The target was arsenate reductase (glutaredoxin) from Bacteroidota: MKIYHNPRCRKSRETLQILLDNNIEVDIVEYLKHPLTKKEIKNILKLLGISAKELVRKGEKLFKNLYKGQDFSEEEYVNILFLHPILIERPIVVKYNRAVLGRPPINVLALLDGK

The starting nanobody, numbered sequentially along its chain, was: EVQLVESGGGVVQPGGSLRLSCAASGFTISDADMYWYRQAAGIERELIASILGEDYAKYVDSVKGRFTISRDNSENTMYLQMNSLRAEDTGLYYCARLDADALDDDDDGGGSDLYWGQGTLVTVSS

This is the structural model for those sequences.
């Protein structure tokens, strides 16, 4: 499994801990240090089954000050997430062709229910 | 206190070049995500370039291949090299720093925001 992780985020830490407590081998991606490509963001959105708009953290002051009151195309929201990694909702956990947002962290249990 | 001071703006002919500087104080520039924005008259500020994380440079399509963002950690300064300038590049250019010290609040969003410089004017005119 892979977790797109922000260590300063409580839900991201709790989600990681659930995976570790279940003895899951986890590839930790700190996307704020190693920013994602547009292709990676689009793939994450496909696996989550959500729009780019739904992945944006609209509560951040950065988003409010630059973009509040505006609406954008899907591709424009992908560009916002690409240029401003802090606006990407976290954590994201990926298992093969499935993904969940760890909000709440217990959502990750859905990836453990296989087989 | 965090301060950002832009310089290097001026008047240049189409096809010309300018190098903008952003002198930072109150923080170490290598530890921050840094941005260049521009603002033409009557238009909202637009992001044009960023230097993120471990020096990952990113550009909007309208400047890609013409502009280069960089930073010099020994001078605590970020740069924007602007080549092949066009009339539509005219505007007030701002550097900005991401404030990542905001409260970690997963449910209400974070306090992450930009600290801005005062801007430097670039005029591309024959």
């Amino acid at each position: 499994m892979k977790i797109y992780h922000n260590p300063r985020c409580r839900k991201s830490r709790e989600t990681l801990q659930i995976l570790l407590d279940n003895n899951i081998e986890v590839d930790i991606v700190e996307y704020l240090k190693h920013p994602l490509t547009k292709k990676e963001i689009k793939n994450i959105l496909k696996l989550l089954g959500i729009s780019a708009k739904e992945l944006v953290r609209k509560g951040e002051k950065l988003f409010k000050n630059l973009y509040k009151g505006q609406d954008f195309s899907e591709e424009e929201y992908v560009n916002i997430l690409f240029l401003h990694p802090i606006l990407i909702e976290r954590p994201i956990v990926v298992k093969y062709n499935r993904a969940v947002l760890g909000r709440p962290p217990i959502n990750v249990l859905a990836l453990l229910d296989g087989k | 206190e965090v301060q950002l001071v832009e310089s290097g703006g001026g008047v240049v002919q189409p096809g010309g070049s300018l190098r903008l500087s952003c002198a930072a104080s109150g923080f170490t520039i290598s530890d921050a995500d840094m941005y260049w924005y521009r603002q033409a008259a009557g238009i909202e500020r637009e992001l044009i370039a960023s230097i993120l994380g471990e020096d990952y440079a990113k550009y909007v399509d309208s400047v890609k291949g013409r502009f280069t963002i960089s930073r010099d950690n020994s001078e605590n300064t970020m740069y924007l090299q602007m080549n092949s300038l066009r009339a539509e590049d005219t505007g007030l250019y701002y550097c900005a720093r991401l404030d990542a010290d905001a409260l970690d609040d997963d449910d209400d969003g974070g306090g992450s925001d930009l600290y801005w410089g005062q801007g430097t004017l670039v005029t591309v005119s024959s």

All structures and binding effects here were computed from predicted complexes, and none was measured.

Our calculations indicated that K58->R/A100->E favored complex formation with the target. In the binder's CDR2, K58 had rested against target P35 and F82 and hydrogen bonded to the backbone of L36. Arginine kept these contacts and added hydrogen bonds to the backbones of P35 and F82, as suits a guanidinium group that can reach several carbonyls at once. In CDR3, A100 had grazed target R8, while E100 grazed L32 and I86. Binder Y35 lost its contact with target H84. The arginine looked like the main contributor, but the mutations were not separated. Both were carried forward as the running best.

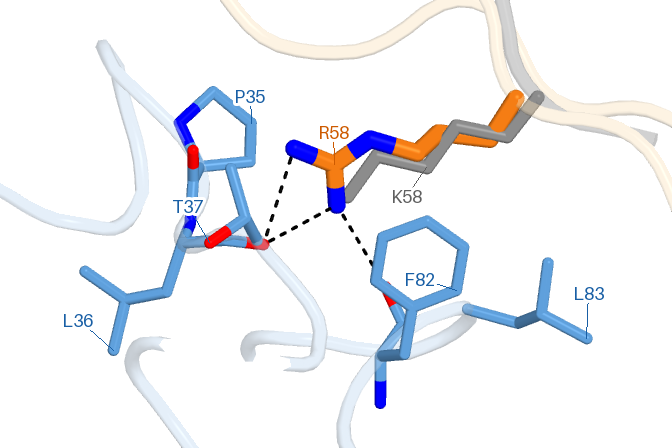
K58->R near target P35, L36, T37, F82 and L83, with the old side chain gray, the new one orange and the target blue. Here and below, any dashes link polar atoms that lie close in one sampled model; the description keeps to bonds found in a majority of the models.

Carrying R58->Y/D105->Q/D106->E/D108->N, the binder was predicted to bind far worse than the running best. It could not be placed reliably on the target, so only the old contacts offered clues. Tyrosine was unlikely to reproduce the hydrogen bonding of R58. In CDR3, D106 had formed salt bridges with target R10 and K11, D105 had lightly touched R8, C9 and R90, and D108 had brushed G59. Losing negative charge near a basic patch may have added to the damage.

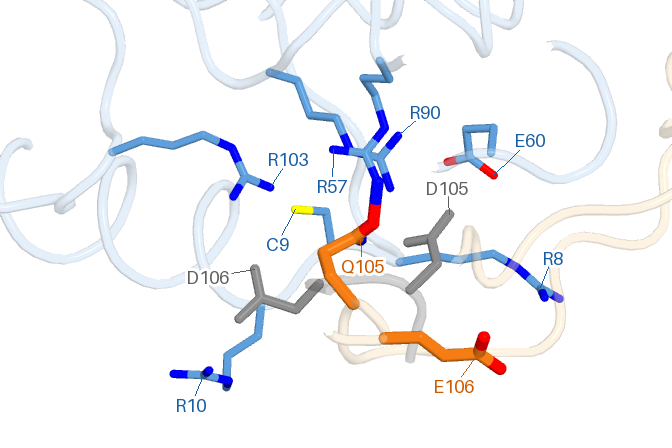
D105->Q/D106->E beside target R8, C9, R10, R57, E60, R90 and R103.

According to the structural model, E54->D/L114->E sharply decreased binding to the target, leaving no dependable complex. Binder E54 in CDR2 had only skimmed target K33 and H34, whereas L114 in CDR3 had leaned on target L62. A carboxylate against that leucine would be costly to strip of water, which made position 114 the likelier cause, though the shorter acid at 54 could not be excluded.

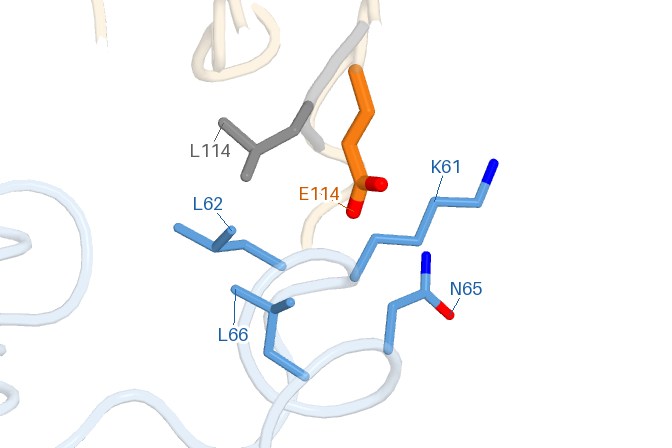
L114->E, overlaid on the earlier design's pose, with target K61, L62, N65 and L66.

The predicted consequence of R58->W was greatly weakened binding. No convincing bound arrangement emerged, and this time a single mutation was responsible. R58 had both lain against target P35 and F82 and donated hydrogen bonds to the backbones of P35, L36 and F82. Tryptophan has ample surface but is rigid and has only one side-chain donor, suggesting that this site needed reach and hydrogen bonding more than bulk.

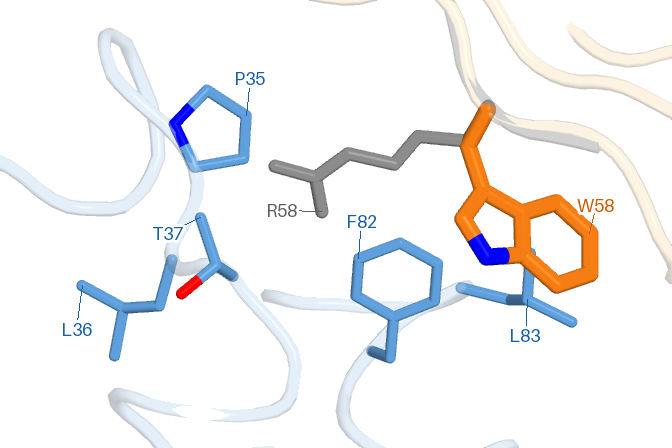
R58->W, overlaid on the earlier design's pose, with target P35, L36, T37, F82 and L83.

The next variant introduced G110->R, and the computed outcome for binding was a decline. G110 in CDR3 had made a main-chain hydrogen bond with the backbone of target K61. Arginine held no lasting contact, and a new one between binder L103 and target R8 did not compensate. The loop may have needed glycine's conformational freedom to present its backbone here.

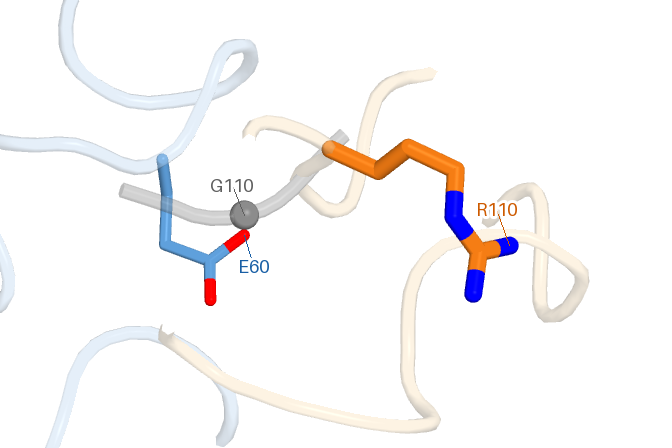
G110->R next to target E60.

Our calculations indicated that A32->I favored complex formation. Neither alanine nor isoleucine at this CDR1 position engaged the target consistently, so the effect appeared indirect. Binder Y35 regained its contact with target H84, binder E100 settled against target R8, and the backbone hydrogen bond to target K61 passed from binder G110 to S112. The larger hydrophobic side chain may have braced the binder's own loops. I32 joined the running best.

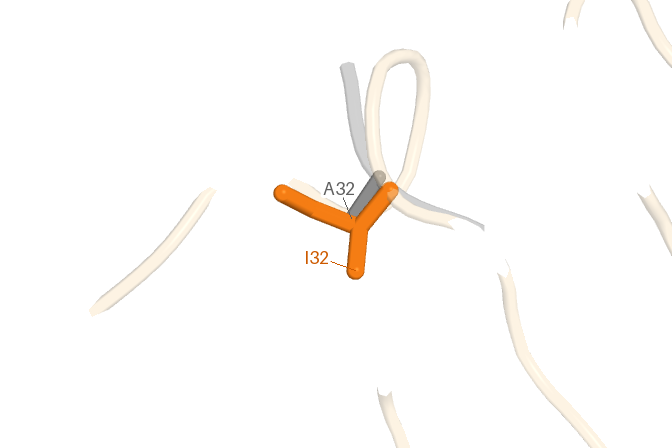
A32->I, with no target residue close enough to be drawn.

With L114->Y, the binder was expected to bind far worse than the running best. Tyrosine retained leucine's contact with target L62 and added a hydrogen bond to H84, while binder D106 gained a backbone hydrogen bond to target R103. These contacts did not explain the drop, and they showed why an extra hydrogen bond is weak evidence of a better design.

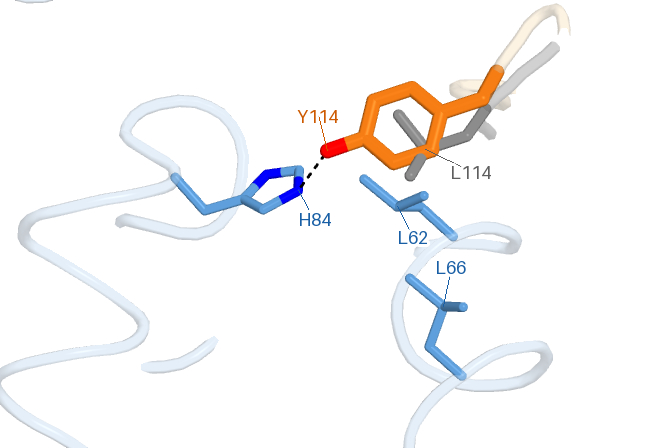
L114->Y among target L62, L66 and H84.

According to the structural model, E100->I/L103->D left binding about the same. In CDR3, E100 had lain against target R8 and I86 and formed a salt bridge with R8, whereas isoleucine only grazed R8. Position 103 brushed R8 as either leucine or aspartate, and binder framework residue Y37 lost a hydrogen bond to target H84. The salt bridge thus seemed dispensable, unless the new acid at 103 made up for it at longer range. Neither mutation was kept from this variant.

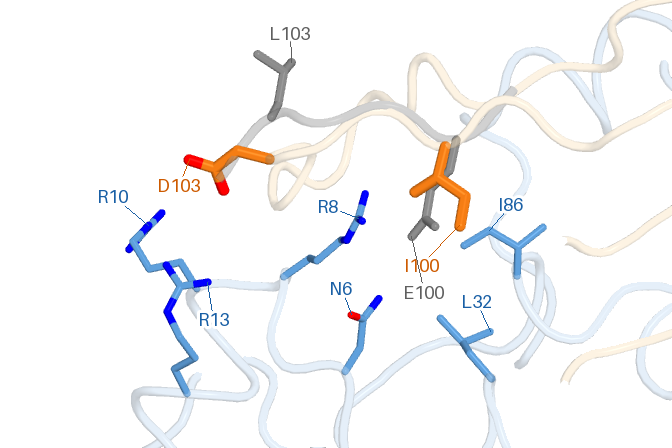
E100->I/L103->D with target N6, R8, R10, R13, L32 and I86.

The modelled consequence of L103->D/L114->Y was weakened binding. Y114 again met target L62 and hydrogen bonded to H84, while D103 stayed at the fringe of R8. Binder D104 gained contact with target R10, and G110 recovered its backbone bond to K61, but binder Y35 and Y37 both lost hold of H84. The new tyrosine may have competed with them for that histidine.

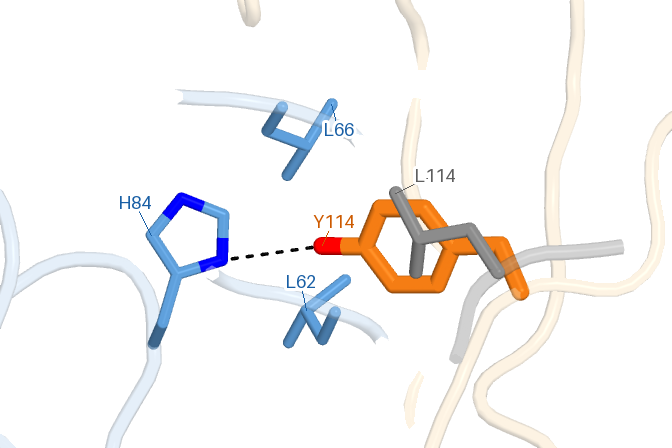
L114->Y in this variant, beside target L62, L66 and H84.

The binder then received Y35->H/D99->Y/L103->D/L114->Y, and the predicted outcome was an improvement. Where L114 had touched target L62, Y114 now covered both L62 and L66 and hydrogen bonded to H84. In CDR1, Y35 had rested on H84, but the smaller H35 only brushed L83. CDR3 position 99 had no persistent target contact before or after, and position 103 lost its slight touch on R8. Binder E54 gained contact with target H34, E100 a hydrogen bond to N6, and G110 took over the K61 backbone bond from S112. In the framework, Y37 released target H84 and W116 released L66.

Since L103->D/L114->Y had been predicted to hurt the same parent, the reversal depended on Y35->H, D99->Y or both. One plausible reading was that shrinking residue 35 gave Y114 room to settle, although Y99 could also have reshaped the loop. All four mutations were carried forward.

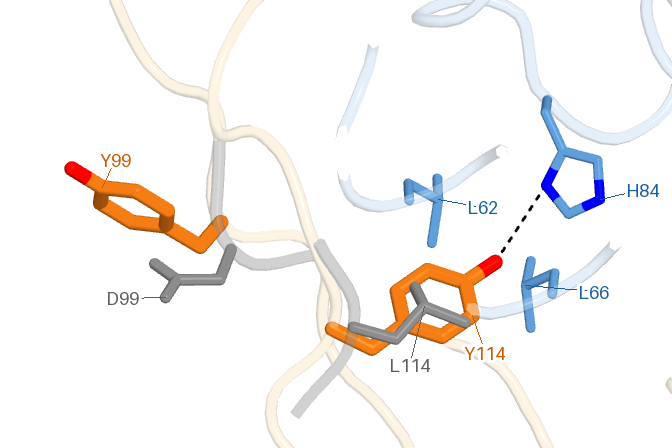
D99->Y/L114->Y with target L62, L66 and H84.

Our calculations indicated that R58->I strongly disfavored complex formation, and the variant had no trustworthy placement. Isoleucine's short, branched side chain cannot donate the hydrogen bonds that arginine had made to the backbones of target P35, L36 and F82. Together with the tryptophan result, this suggested that hydrophobic contact alone was insufficient here.

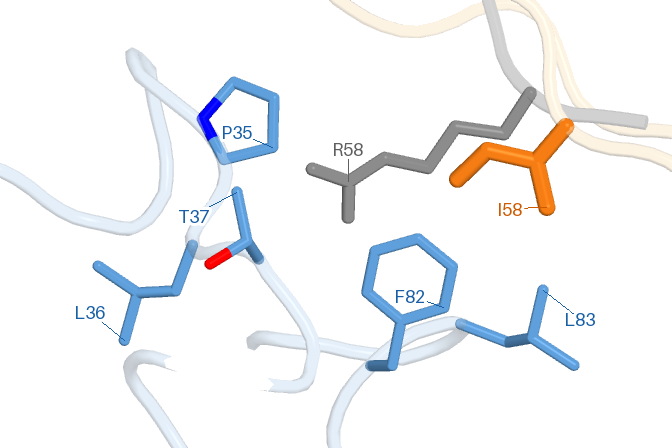
R58->I near target P35, L36, T37, F82 and L83.

Carrying E54->D/Y56->A/L98->W/G109->L, the binder was predicted to bind far worse than the running best, with no well-defined complex. In CDR2, E54 had lain along target K33 and H34 with a backbone bond to K33, and Y56 had covered H34 and P35 while hydrogen bonding to H34. In CDR3, L98 had met target I86, and G109 had skimmed R57, G59 and E60. Removing the tyrosine ring, crowding I86 with tryptophan or stiffening the glycine-rich stretch could each have hurt, but no single mutation could be blamed.

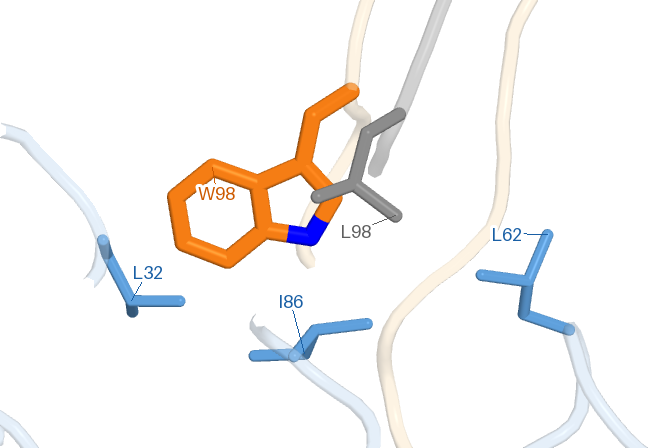
L98->W near target L32, L62 and I86.

According to the structural model, A102->Y/G111->W greatly decreased binding. In CDR3, position 102 only grazed target R8 with either side chain. G111 had skimmed target E60 and K61, while tryptophan pressed against K61, and binder D113 gained a salt bridge to that lysine. However, binder R58 shifted toward target L83, giving up its packing against P35 and its hydrogen bond to F82, and E100 lost its bond to N6. The added bulk may have nudged the whole binder, trading established contacts for local ones.

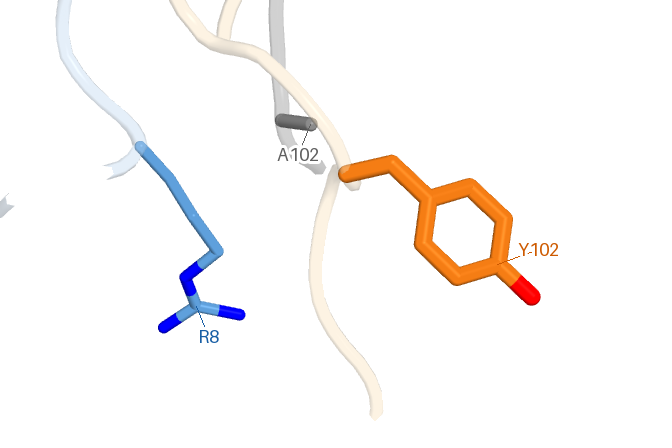
A102->Y beside target R8.

The computed consequence of D106->R/G109->S was essentially preserved binding. By this stage, binder D106 only brushed target K11, R57 and R103, and arginine brushed just R57. Serine at 109 remained loosely near target R57 and G59, while binder G110 lost its backbone hydrogen bond to E60. Both CDR3 positions were probably peripheral enough to tolerate the changes, including a charge reversal. The running best stayed as it was.

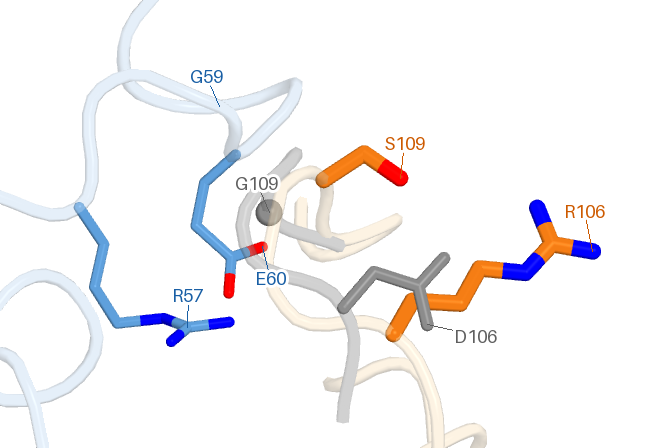
D106->R/G109->S with target R57, G59 and E60.

Another variant introduced G110->R/Y114->D, and the predicted outcome was a steep decline, with no credible bound structure. The backbone of G110 had hydrogen bonded to target E60 and K61, and Y114 had spanned L62, L66 and H84. G110->R had already been unfavorable alone, and aspartate at 114 echoed the earlier glutamate by putting charge beside leucines, so both probably contributed.

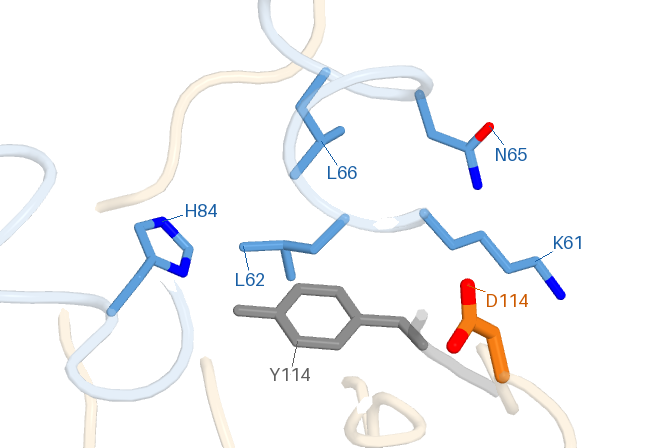
Y114->D near target K61, L62, N65, L66 and H84.

The best design overall carried A32->I/Y35->H/K58->R/D99->Y/A100->E/L103->D/L114->Y. It was predicted to bind far better than the starting nanobody, with moderate confidence in the modelled interface.

Its sequence was: EVQLVESGGGVVQPGGSLRLSCAASGFTISDIDMHWYRQAAGIERELIASILGEDYARYVDSVKGRFTISRDNSENTMYLQMNSLRAEDTGLYYCARLYEDADDDDDDGGGSDYYWGQGTLVTVSS

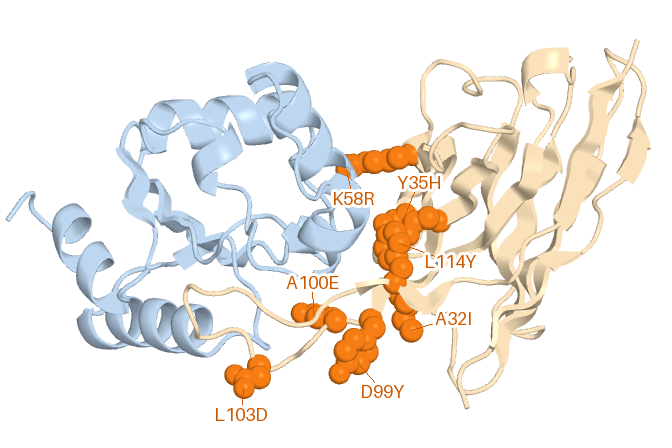
The whole final complex, with the target pale blue, the binder pale orange and side chains that differ from the start as orange spheres.

Against this target, the predictions most clearly favored arginine at binder position 58, donating hydrogen bonds to the backbones of target P35, L36 and F82. Aromatic or aliphatic replacements all fared far worse. Nearby, binder L52, E54 and Y56 covered target K33, H34, P35 and P85, and L98 met I86, although none was tested alone.

In CDR3, the predictions favored a flexible stretch from G110 to S112, bonding through its backbone to target E60, K61 and L62, with D113 reaching N65. Position 114 needed a nonpolar surface for target L62: leucine served, and tyrosine came out ahead only in company with H35, Y99 and D103. Binder E100, D104 and D105 lined the basic segment from target R8 to K11, though variants replacing the acid at 100, or later reversing the charge at 106, fared about the same. Away from direct contact, isoleucine at binder position 32 was preferred to alanine. The predictions argued against losing the hydrogen bond donors at 58, placing an acid at 114, or putting large side chains on the glycines at 110 and 111.